# Side-chain swaps in a minibinder against a HicB-like antitoxin

The target is the HicB-like antitoxin of toxin-antitoxin system domain-containing protein from Anaerolinea sp.

Target sequence: MDAYTVILSPDPDSGGFAAIVPAMPGALTQGDDLAEALHNAAEVMSLWLEVAAERGQAPLAESPKLIADEVASVLEDRDAAGWDHEILLRMVTPEPDVVAA

Starting binder: SDEIQVLEIDEDGVLLDFKKYDASEFASVDDLLSFYEERLKPGATYQIVVVDEQGNWEVYEVDEETVLNN

Predicted structure:
């Protein structure tokens, strides 16, 4: 199972994180802390891939350009919220099959 | 004109800075790379993407390996 970049955007009001997956449009989740957000990201990525496979689709080719564009979008959203630009980029492997591989 | 995107990322995956430039702000790719080599923070990496008007792109990286090998 390949790893993909996850952008983690902390919410300074709640202490939680939003998680965005640039290679998987629409794969959005969140967690109440970093560990939960990463776990939920792995889960949502697995679900996204399952649905995509049924539709004959694949994740976008992950490139520095794809990631830079999504970072820019996340920072625009943070500017609108009045938040700083401190975000995290982490490599996350989708959760191994909900049903044993 | 071409666009430059620069991400500064530390060893823990924290985005330290993100900047965009019009490519005309640098005389050359070498000048762009030198600018970031002089500003490199310990443990950080600059990922520099140069994008043309058609959306084609090239990537350059500046880190401690780059500086040490020069």

All structures and binding outcomes here are computed predictions, not measurements.

## Leu15 to Asn

The binder's Leu15 sits in a loop, resting against the target's Leu75 and Ile87 and sharing a backbone hydrogen bond with Ile87. With Asn here, the mutant is predicted to bind more weakly than the starting design. It has no reliable placement, probably because a polar amide is a poor partner for these hydrocarbon side chains.

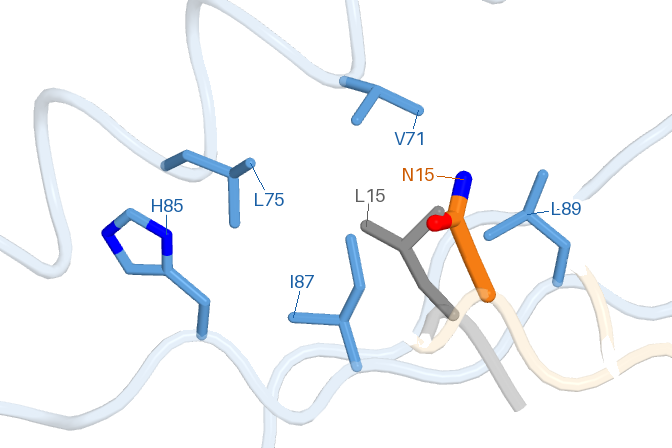
Leu15 to Asn, overlaid on the earlier pose near target Leu75, Ile87 and Leu89, with the old side chain gray, the new one orange and target residues blue. In every panel, a dashed line is a polar contact in that particular model; the description keeps to bonds found in a majority of the models.

## Val49 to Ala

Val49, on the binder's third strand, lies against the target's Pro64 and Lys65. Shortening it to Ala brings a predicted loss. The binding mode becomes uncertain, suggesting that a lone methyl group cannot fill the space against this helix.

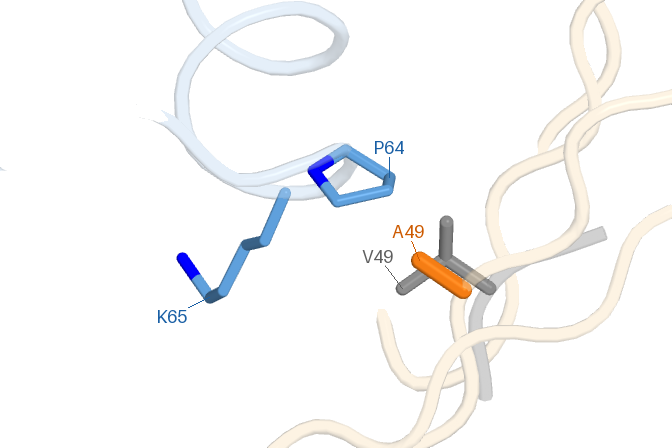
Val49 to Ala beside target Pro64 and Lys65.

## Asp12 to Asn

The binder's loop residue Asp12 hydrogen-bonds through its backbone to the target's Arg90. The swap to Asn leaves predicted binding about the same. The bond survives, as expected of a main-chain interaction, and the negative charge appears dispensable.

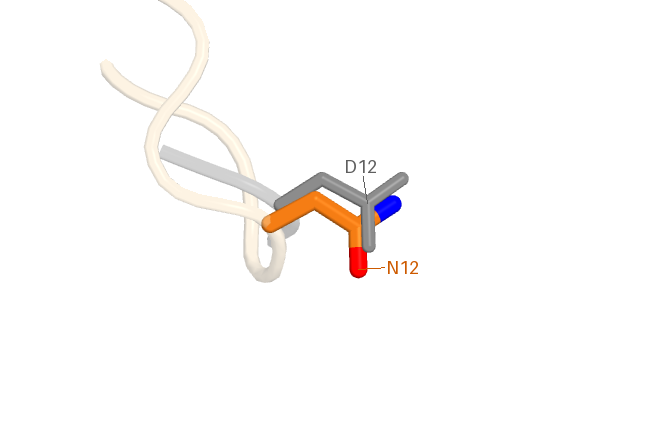
Asp12 to Asn, with no target residue close enough to be drawn.

## Gln47 to Arg

Gln47, on the binder's third strand, only grazes the target's Pro64. The Arg mutant ranks level with the starting design, which remains the current lead. Arg brushes the target's Ile67 as well as Pro64, but such glancing contact probably adds little.

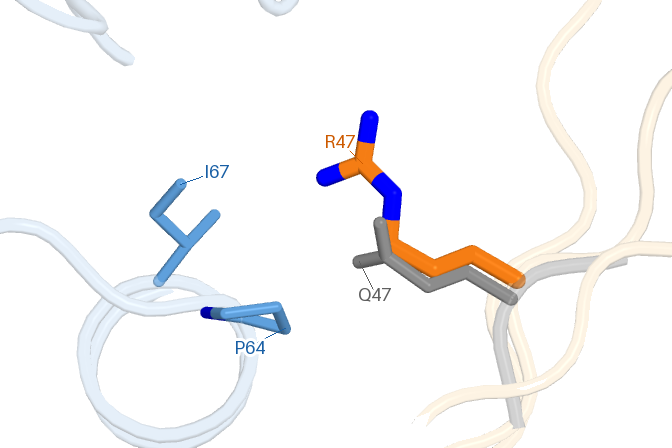
Gln47 to Arg near target Pro64 and Ile67.

## Leu7 to Asp

On the binder's first strand, Leu7 leans on the target's Ala68. Replacing it with Asp is predicted to weaken binding. No dependable pose emerges, plausibly because a carboxylate must shed water to approach a methyl group that offers nothing in return.

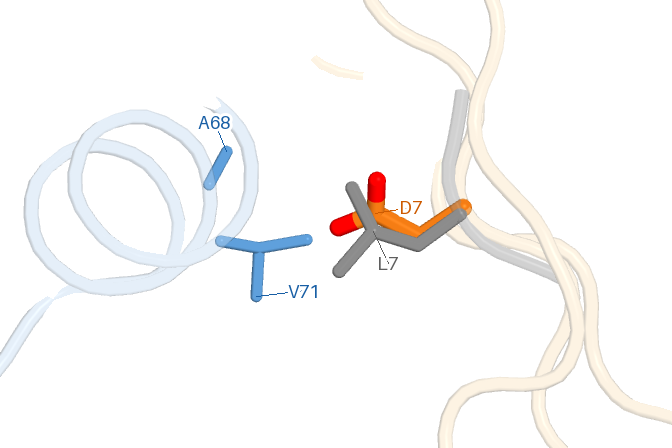
Leu7 to Asp, overlaid on the earlier pose beside target Ala68 and Val71.

## Gln5 to Lys

The binder's Gln5, also on the first strand, touches the target's Ala68 and hydrogen-bonds to Asp69. With Lys, the mutant is predicted to bind more tightly and becomes the current lead. Lys keeps the Ala68 contact and forms a salt bridge with Asp69, while the binder's Leu7 now also reaches the target's Val71. The charge pairing is the likely source of the gain, perhaps helped by the added packing.

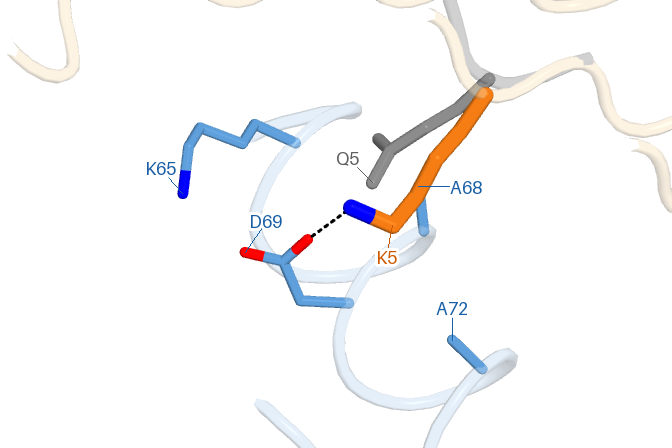
Gln5 to Lys among target Lys65, Ala68, Asp69 and Ala72.

## Lys5 to Tyr

The binder's new Lys5 lies over the target's Ala68 and pairs with Asp69. A swap to Tyr ranks lower than the current lead. Tyr still touches Ala68 but offers Asp69 only a neutral hydrogen bond, as Gln did, which supports the idea that the charge matters.

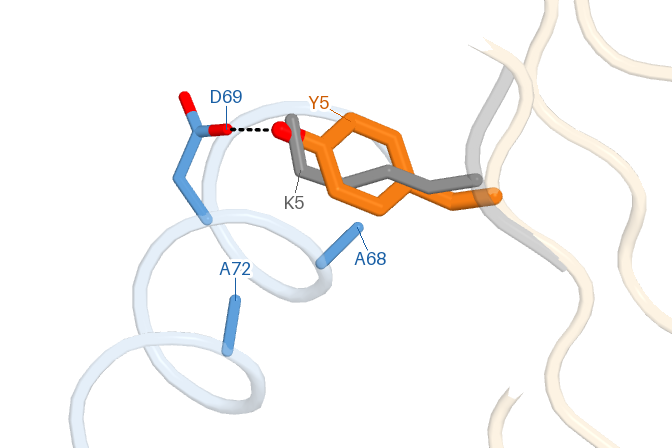
Lys5 to Tyr beside target Ala68, Asp69 and Ala72.

## Val59 to Arg

Val59, on the binder's fourth strand, contacts the target's Pro64. Arg gives a predicted gain and joins Lys5 in the current lead. It too touches Pro64 and finds no new partner, so the contacts do not explain the improvement.

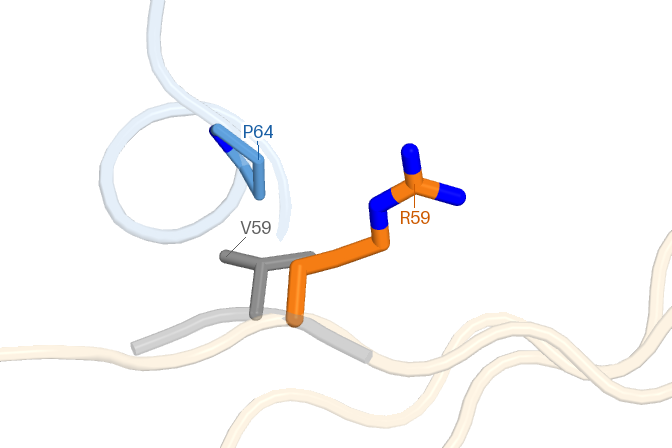
Val59 to Arg beside target Pro64.

## Trp57 to His

Trp57, on the same binder strand, covers the target's Ser63, Pro64 and Lys65, where a loop enters a helix. The His mutant is predicted to bind far more weakly. Its placement is unresolved, and the smaller, more polar ring probably cannot replace the broad face of the indole.

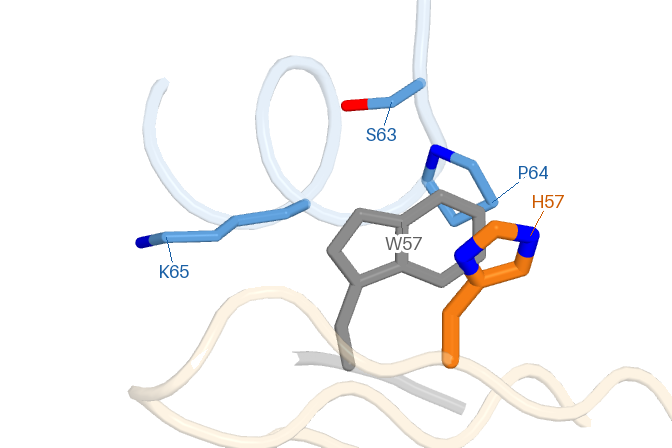
Trp57 to His beside target Ser63, Pro64 and Lys65.

## Leu15 to Met

In the current lead, the binder's Leu15 still nestles against the target's Leu75 and Ile87. Exchanging it for Met produces a large predicted loss. As with Asn, no trustworthy pose results. Since Met is also nonpolar, this binding mode seems to need the branched shape of Leu as well as its hydrophobicity.

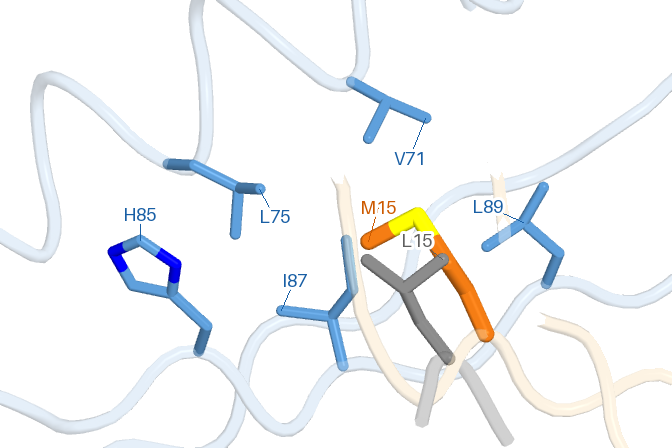
Leu15 to Met, overlaid on the earlier pose near target Leu75, Ile87 and Leu89.

## Trp57 to Tyr

This swap puts Tyr in place of the binder's Trp57, which spans the target's Ser63, Pro64 and Lys65. The mutant ranks far lower. Tyr reaches the same residues, so the identity of its partners does not account for the drop. Together with His, it suggests that a single ring covers too little of this surface.

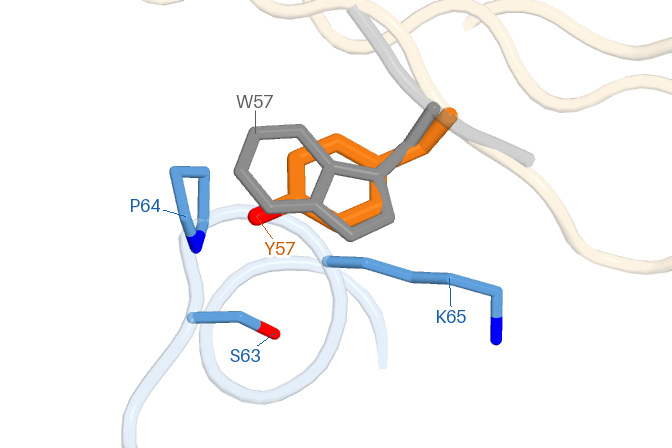
Trp57 to Tyr against target Ser63, Pro64 and Lys65.

## Leu15 to Asp

Asp now replaces the binder's Leu15, the neighbor of the target's Leu75 and Ile87. Predicted binding is essentially unchanged, and the current lead keeps Leu. The binder, however, adopts a different pose, in which Asp15 lies against the target's Arg90 and hydrogen-bonds to the backbone of Met91. The tie probably reflects this alternative arrangement and is no evidence that the original site accepts a charge.

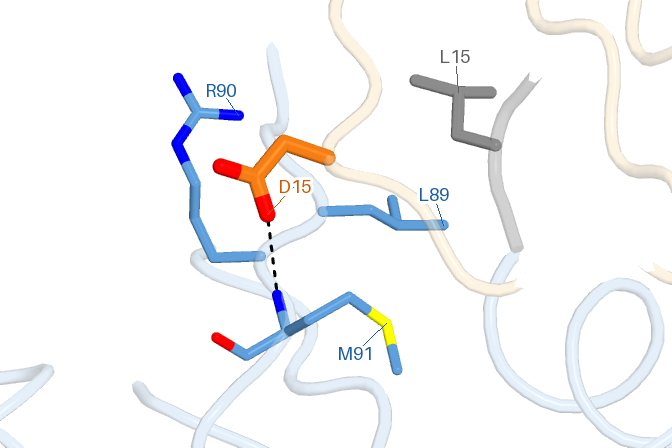
Leu15 to Asp near target Leu89, Arg90 and Met91, with the old binder overlaid on the new pose.

## Ile9 to Val

The binder's Ile9, on the first strand, makes only marginal contact with the target's Leu89. Trimming it to Val is predicted to weaken binding. Val has no persistent contact with the target, though the loss of so faint a touch is a doubtful explanation.

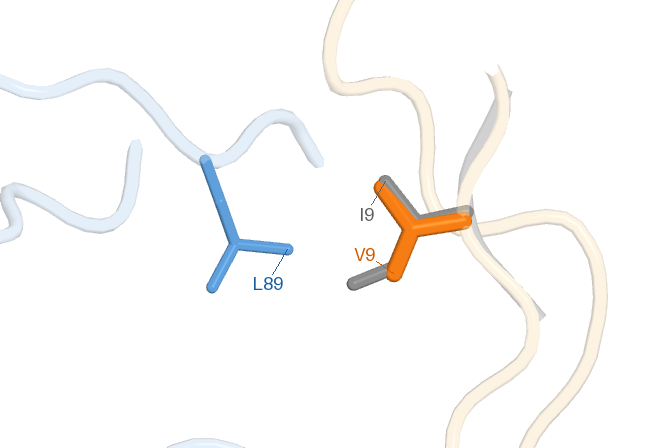
Ile9 to Val near target Leu89.

## Val51 to Leu

Val51, on the binder's third strand, sits against the target's Lys65. With Leu, the mutant is predicted to bind much more weakly. It cannot be placed with confidence. The longer side chain may crowd Lys65, or the strand may be less stable without a beta-branched residue.

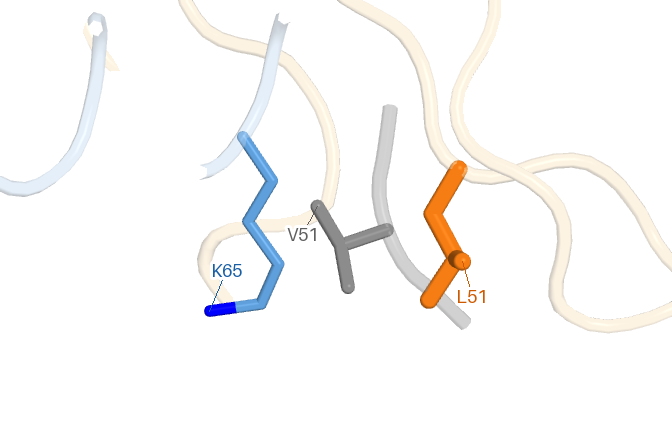
Val51 to Leu beside target Lys65.

## Arg59 to Ser

The binder's Arg59 rests on the target's Pro64. The swap to Ser is predicted to strengthen binding, and this mutant becomes the current lead. Ser keeps the same contact, so neither length nor positive charge appears necessary. Both Arg and Ser are more polar than the original Val, which may suit this spot, but the contacts leave their order unexplained.

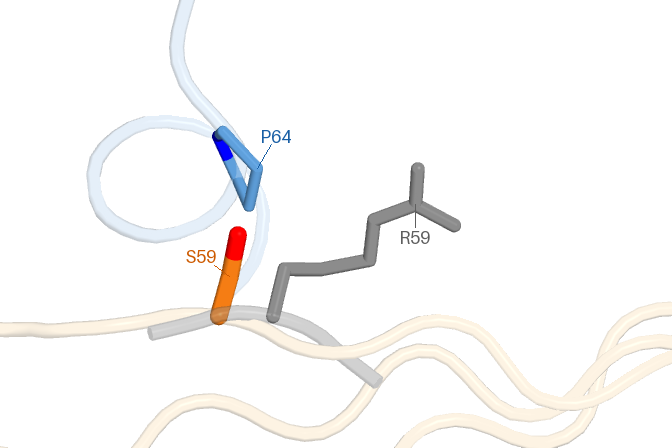
Arg59 to Ser beside target Pro64.

## Ile9 to Thr

The binder's Ile9, which just skims the target's Leu89, is changed to Thr. The mutant ranks about even with the current lead and is not carried forward. Like Val, Thr makes no lasting target contact, so losing the touch on Leu89 cannot by itself explain the Val result.

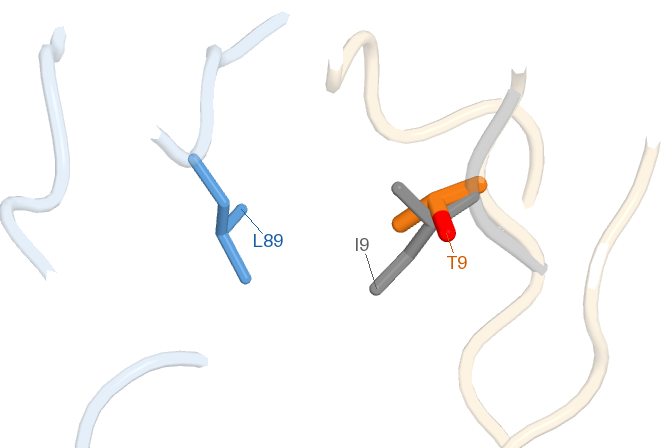
Ile9 to Thr near target Leu89.

## Lys5 to Arg

Arg replaces the binder's Lys5, which touches the target's Ala68 and forms the salt bridge with Asp69. The result is a predicted loss. Arg keeps the salt bridge, but it no longer lies against Ala68 and brings its charge close to the target's Lys65. Repulsion and poorer packing probably offset the pairing.

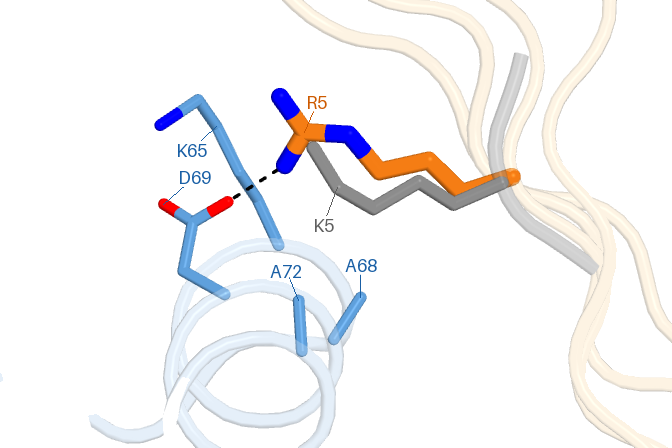
Lys5 to Arg among target Lys65, Ala68, Asp69 and Ala72.

## The final design

The best design carries Gln5 to Lys and Val59 to Ser, the latter reached by way of Arg. It is predicted to bind far more tightly than the starting design, and its interface is modelled with confidence.

Final binder: SDEIKVLEIDEDGVLLDFKKYDASEFASVDDLLSFYEERLKPGATYQIVVVDEQGNWESYEVDEETVLNN

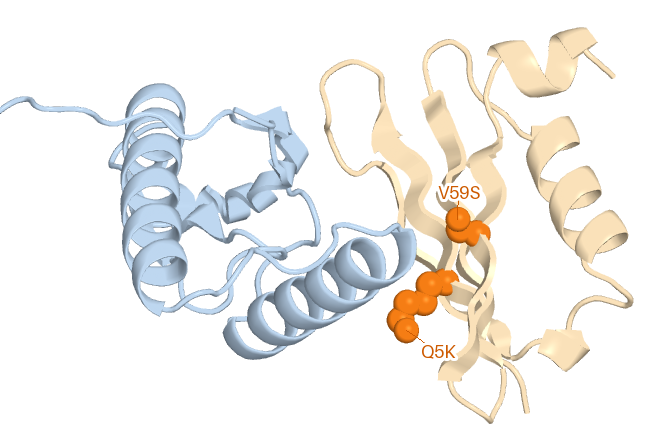
The final complex, with the target pale blue, the binder pale orange and the side chains that differ from the start shown as orange spheres.

## What this target wants from a binder

The predictions favor closely fitted nonpolar side chains along the target helix running from Pro64 to Leu75. At its start, the binder does best with the large ring of Trp57 and the compact Val49 and Val51. Farther along, Leu7 meets the target's Ala68 and Val71, and Leu15 fits against Leu75 and Ile87. The binder's Phe18 covers Val71, Ala72 and Leu75, though it is never varied. Backbone hydrogen bonds from binder residues 12, 13 and 15 to the target's Arg90, Leu89 and Ile87, respectively, hold the loop alongside a target strand.

Among polar residues, the predictions favor Lys at binder position 5, pairing with the target's Asp69 without crowding Lys65, and a small Ser at 59 beside Pro64. Binder positions 12 and 47 tolerate the swaps tried, and position 9 accepts Thr but fares worse with Val.

They disfavor smaller rings at binder position 57, shrinking Val49, enlarging Val51, Asp at 7, and Tyr or Arg at 5. No replacement tried for Leu15 reliably preserves the modelled pose. Even conservative swaps can carry large predicted losses here, so shape appears to matter as much as chemical class.